Biochemist: A phenylalanine on a loop of our target, a macro domain-containing protein, lies between helices 2 and 3 of a 65-residue minibinder.

The target sequence is: MTEKTDIFVFGSNLAGRHGAGAALYALQKHGAVLFQGEGLQGRSYGIPTKDHQIRTLHLDNIRKHVEEFKEFARLHDDLTFYVTPIGCGLAGYKREQIRPMFEDMPCNCRFAETWDDADG

The starting binder is: QSLKERFKKGEEWVGEENPTLKKAFEKMENDPEKFKELAEDFLKTLRGDEKIKRILKKALKIIFN

Computed backbone of the complex, before any changes:
Amino acid sequence: MTEKTDIFVFGSNLAGRHGAGAALYALQKHGAVLFQGEGLQGRSYGIPTKDHQIRTLHLDNIRKHVEEFKEFARLHDDLTFYVTPIGCGLAGYKREQIRPMFEDMPCNCRFAETWDDADG
Amino acid sequence: QSLKERFKKGEEWVGEENPTLKKAFEKMENDPEKFKELAEDFLKTLRGDEKIKRILKKALKIIFN
């Protein structure tokens, strides 16, 4: 009776235009909500890496959103979060710039296997 | 038929085709014109998935035609 719901964590834009990459996958497969730019949506969670105009956010802004994610995860220990390399696709950051933000993530968060892929 | 009534009809039709997409309509039912703008922008940038594109285009016709 301790089964946990799996949550796909993806990099989003603040407009919630889930039209490519991991965001489109989340829309197609994990219940992401079109025009919702951040937070829990279906069986997915959007961490913004781009603004309303699909322009890449500064790392400081991304870190702020990641901290909000980690706090959400701490409060929802009935969920298991699989974190993808947000910001490392079309947003253009390197994994070495993003991964440190997650190293202190709660125990109900896990790195998705896509961190090991060459192209994410 | 009022815009509100047409929006609800489009929302209900979408719900039968793709329940996840229905949620976007529910979020925006109080601002149909803003929904139109956002949906048209999304359609311009959607990479693939002709089914989602077709569903949204038809919903917009139900609501705004």

Structural biologist: That residue is target F35, not to be confused with the binder's own F35. Every structure and outcome here is computed, with no experiment to confirm it.

Biochemist: Do the binder swaps K23W and A24W compromise recognition of the target?

Structural biologist: Yes, predicted recognition suffers badly. In the starting helix 2, K23 rests against target V33, and A24 against target L34 and F35. The variant cannot be placed reliably. Two tryptophans may be too bulky here, though their effects cannot be separated.

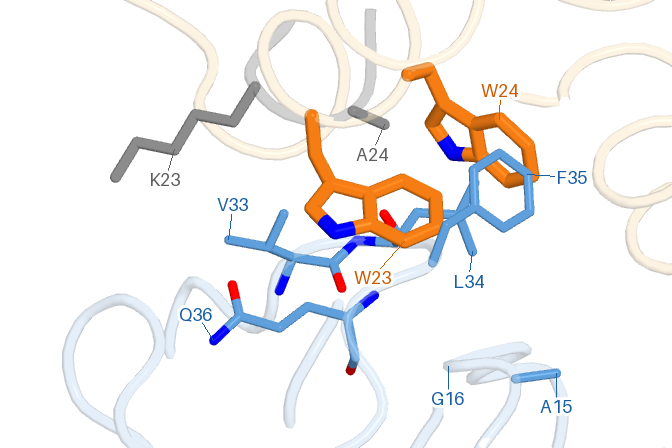
K23W and A24W are overlaid on the earlier pose near target V33, L34 and F35, with old side chains gray, new ones orange and target residues blue. Dashes in these pictures mark polar contacts in a single prediction; some don't hold up in repeat predictions, and the text doesn't count them.

Biochemist: True or false: D41M with D49N would favor binding.

Structural biologist: False; modelled binding is far worse. Binder D41, on helix 3, forms a salt bridge with target R17, while the loop residue D49 hydrogen-bonds to target Q28. Losing both negative charges may weaken these polar links, but no dependable pose emerges to show it.

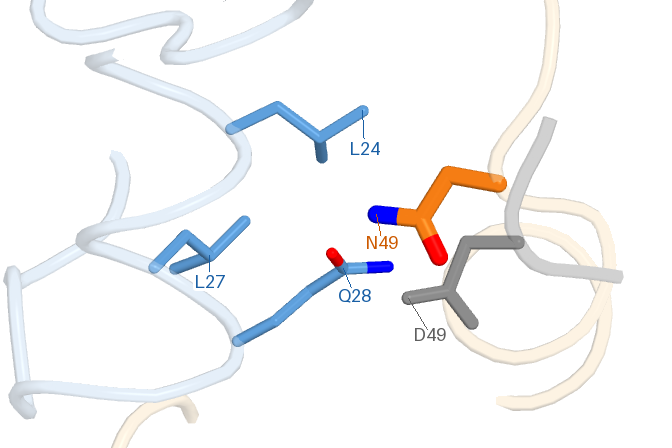
D49N is shown with target L24, L27 and Q28.

Biochemist: Does L21V with L46F undermine what the starting design does well?

Structural biologist: Yes, it is predicted to do worse. Binder L21 in helix 2 ordinarily meets target L34, and L46 in the loop meets target G19 and L24. Shortening one leucine and enlarging the other may spoil the fit, although the new arrangement is uncertain.

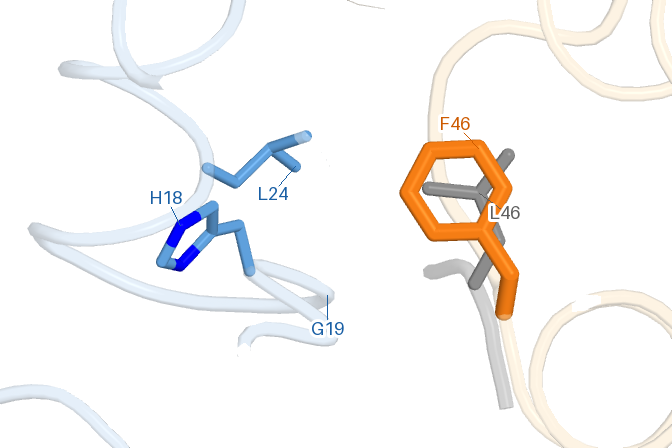
L46F appears beside target H18, G19 and L24.

Biochemist: Do F35L and L38V compromise recognition?

Structural biologist: Yes, severely, in the prediction. Both original helix 3 residues lean on target F35. Smaller side chains might leave that ring poorly covered, but there is no trustworthy pose to inspect.

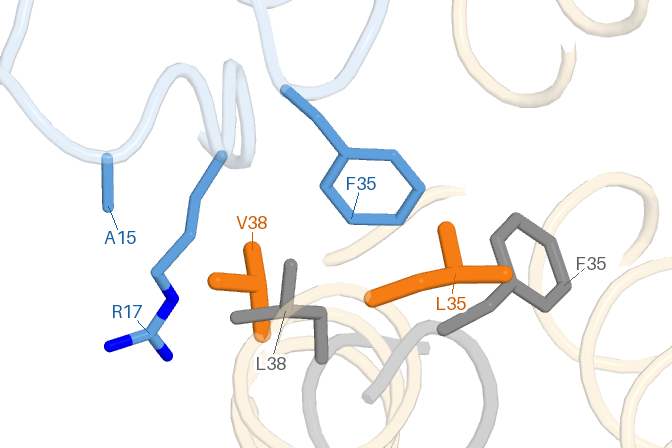
F35L and L38V are drawn with target A15, R17 and F35.

Biochemist: True or false: A24K with D49E would favor binding.

Structural biologist: False; computed binding falls sharply, and the binder's placement is unresolved. Lysine puts a long, charged chain where alanine meets hydrophobic target L34 and F35. Glutamate keeps the charge but lengthens the partner of target Q28. Either could be responsible.

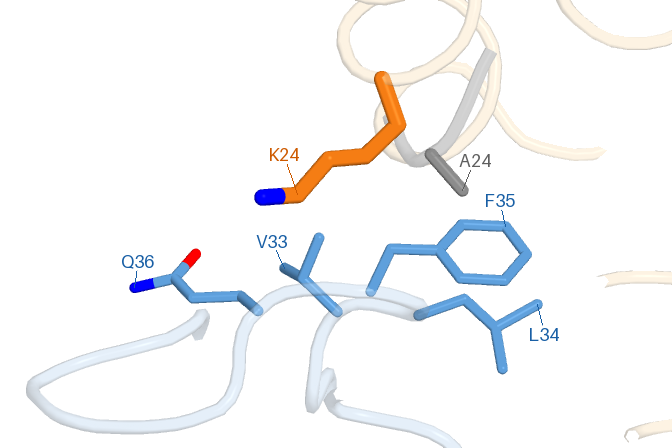
A24K is shown near target V33, L34, F35 and Q36.

Biochemist: Does T45V undermine the starting design?

Structural biologist: No, it is predicted to improve on it. Binder T45, on helix 3, only grazes target G19, whereas valine settles against target I54. Trading a hydroxyl for a methyl keeps roughly the same shape and probably suits that hydrophobic neighbor. This becomes the best design so far.

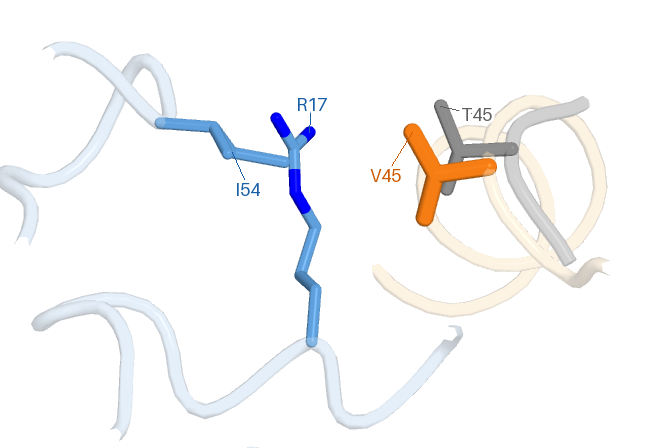
T45V appears with target R17 and I54.

Biochemist: Does adding F42Y compromise recognition?

Structural biologist: Yes, modelled recognition declines. Either ring reaches from helix 3 to target R17, H18, G19, L34 and F35. Tyrosine adds a hydrogen bond to the backbone of target H18, and binder D41's salt bridge to target R17, which varies between models, reappears. These contacts don't explain the decline; burying a hydroxyl may cost more than its bond repays.

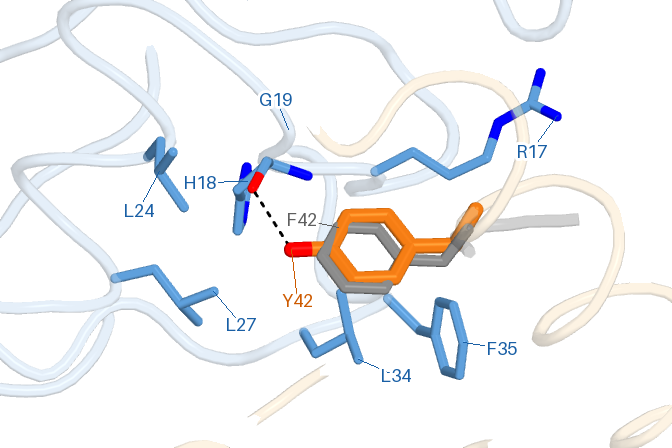
F42Y is shown among target R17, H18, G19, L34 and F35.

Biochemist: True or false: relative to the best design so far, A24M would favor binding.

Structural biologist: False; it is expected to disfavor binding strongly, and it yields no reliable pose. This swap isolates binder position 24, suggesting that the space against target L34 and F35 is too tight even for a flexible hydrophobic chain.

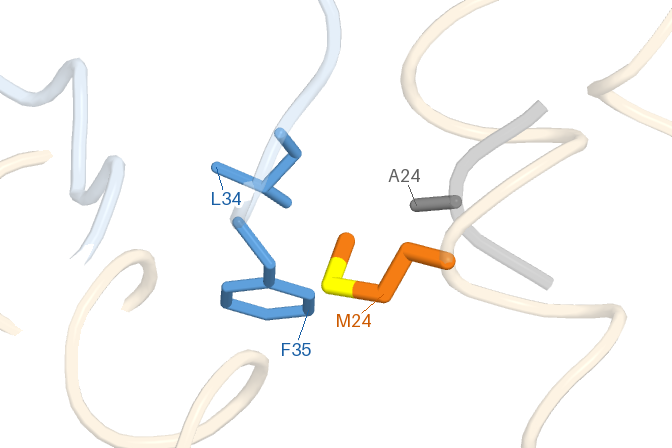
A24M is overlaid on the earlier pose beside target L34 and F35.

Biochemist: Do K23L and F35Y undermine the best design so far?

Structural biologist: Yes, the predicted loss is large. Leucine replaces the binder lysine lying along target V33, and tyrosine adds a hydroxyl to the ring facing target F35. Branching or added polarity could interfere, but with the docking uncertain, neither can be singled out.

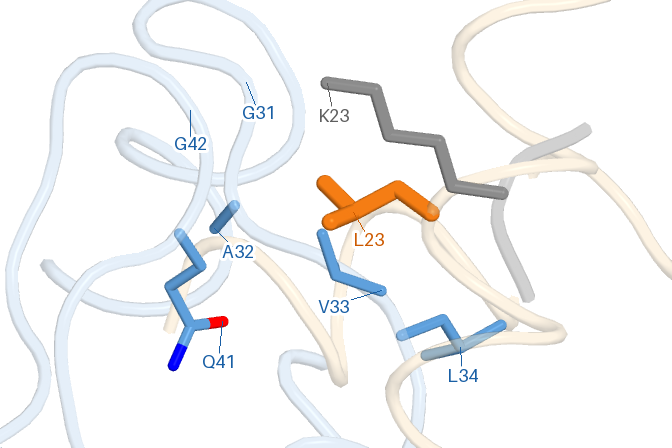
K23L is overlaid on the earlier pose near target G31, A32, V33 and L34.

Biochemist: Do F35M and L38E compromise recognition?

Structural biologist: No, predicted recognition improves. Binder E38 still touches target F35, as leucine does, and adds a salt bridge to target R17, which binder D41 also engages. Binder M35 has no stable contact here and F42 loses touch with target F35, but binder M28 now meets that ring. The new charge pair plausibly helps, though the swaps come together. Both carry forward.

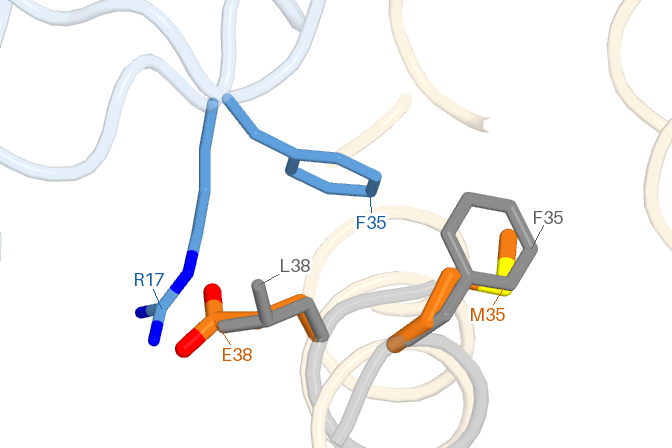
F35M and L38E are drawn with target R17 and F35.

Biochemist: True or false: adding F42N would favor binding.

Structural biologist: False; computed binding is much poorer, with no settled pose. Binder F42 spans target R17, H18, G19 and L34, and a small polar amide probably cannot fill the space of that ring.

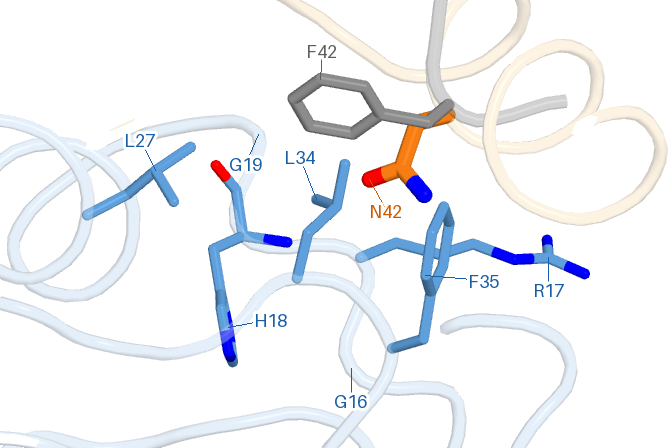
F42N appears among target R17, H18, G19 and L34.

Biochemist: Does E38F undermine the best design so far?

Structural biologist: Yes, heavily, according to the prediction. The new ring keeps contact with target F35 but forfeits the salt bridge to target R17. Binder M35 and F42 return to target F35 while binder M28 leaves it. Extra hydrophobic surface seems a poor substitute for the charge here.

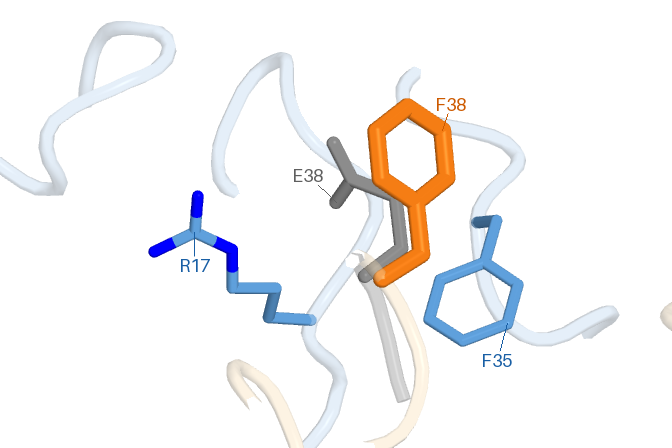
E38F is shown beside target R17 and F35.

Biochemist: Do T20K and L56Y compromise recognition?

Structural biologist: Yes, modelled recognition drops steeply. Binder T20, on helix 2, sits against target G31, and L56, on helix 4, just brushes target L34. Both replacements are larger, so crowding is possible, but the variant's position is too uncertain to tell.

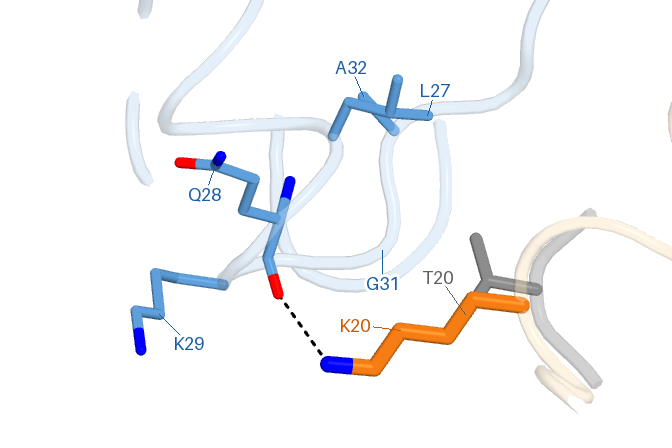
T20K is drawn near target L27, Q28 and G31.

Biochemist: True or false: A24M would favor binding now that the binder carries M35 and E38.

Structural biologist: False; predicted binding is again far worse, without a dependable pose. The changes on helix 3 apparently open no room where binder A24 meets target L34 and F35.

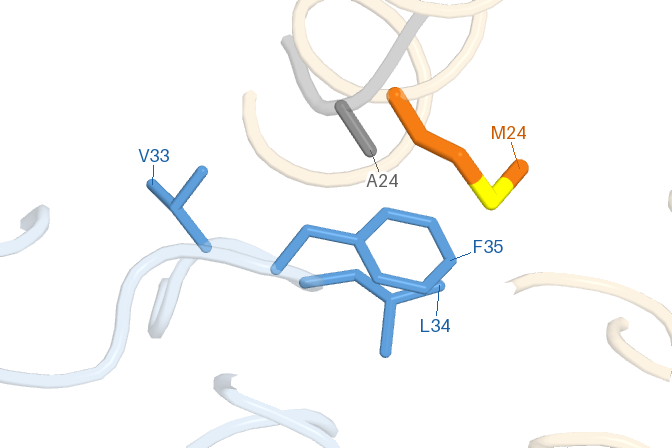
A24M appears with target V33, L34 and F35.

Biochemist: Do A24G and K51N undermine the best design so far?

Structural biologist: No, they are predicted to build on it. Where alanine presses on target L34 and F35, glycine only skims them and V33. Meanwhile binder L21 gains contact with target L27, binder K27 with target F35, and binder L56 with target L34. Removing the methyl may let the helices settle closer. Binder position 51, on helix 4, makes no lasting contact before or after, but its contribution cannot be excluded. Both swaps are kept.

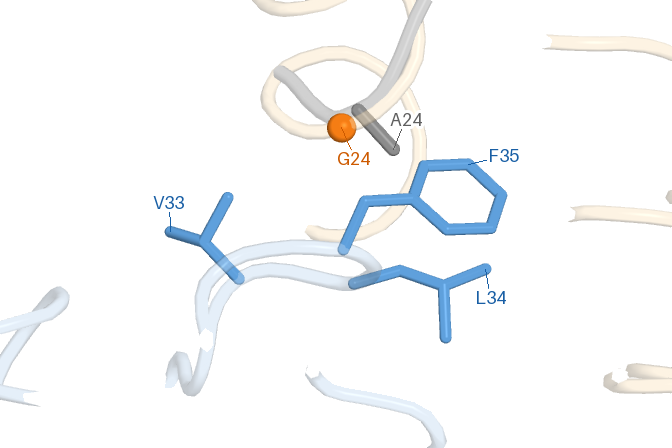
A24G is shown beside target V33, L34 and F35.

Biochemist: Do E38N and D41P compromise recognition?

Structural biologist: Yes, computed recognition is far poorer. Both binder positions still touch target R17, but neither forms a salt bridge. N38 hydrogen-bonds to target R17 and the backbone of target A15, and binder A39 joins it against target F35. These gains apparently cannot offset the lost charges, and proline may also distort helix 3.

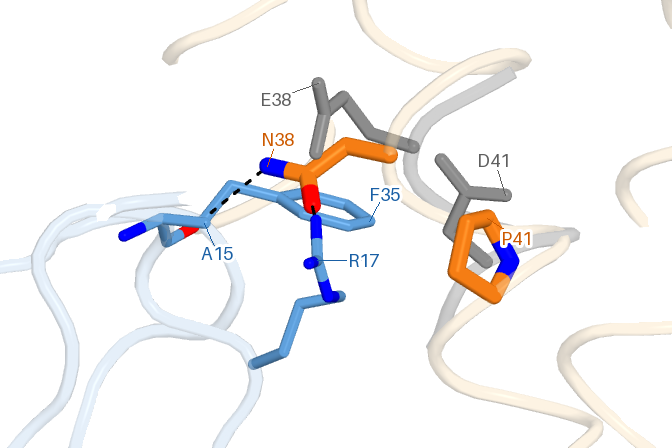
E38N and D41P are drawn with target A15, R17 and F35.

Biochemist: Which design ranks best overall?

Structural biologist: The one carrying A24G, F35M, L38E, T45V and K51N. It is predicted to be far better than the start, with a confidently modelled interface.

Its sequence is: QSLKERFKKGEEWVGEENPTLKKGFEKMENDPEKMKEEAEDFLKVLRGDENIKRILKKALKIIFN

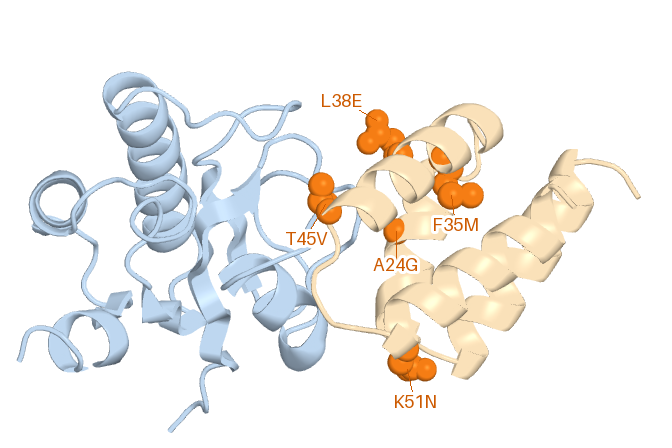
The whole final complex shows the target in pale blue and the binder in pale orange, with side chains that differ from the start as orange spheres.

Biochemist: So what does this target want from a binder?

Structural biologist: The predictions favor acidic side chains at binder positions 38 and 41, paired with target R17, and phenylalanine at 42, against target R17 through G19 and L34. They also favor a tiny residue at binder position 24, and valine over threonine at 45, although its contact with target I54 does not persist in the final model.

In that model, binder K27, M28, M35 and E38 surround target F35. The binder's aliphatic L21, L46, I52 and L56 cover target L24, L27 and L34, while binder T20 and K23 meet target G31 and V33. Binder D49 hydrogen-bonds to target Q28, and binder R47 pairs backbone to backbone with target G19, though no variant tests either bond alone.

The predictions argue against bulk at binder position 24, tyrosine or asparagine at 42, and giving up the negative charges beside target R17, even in exchange for new hydrogen bonds or hydrophobic contact.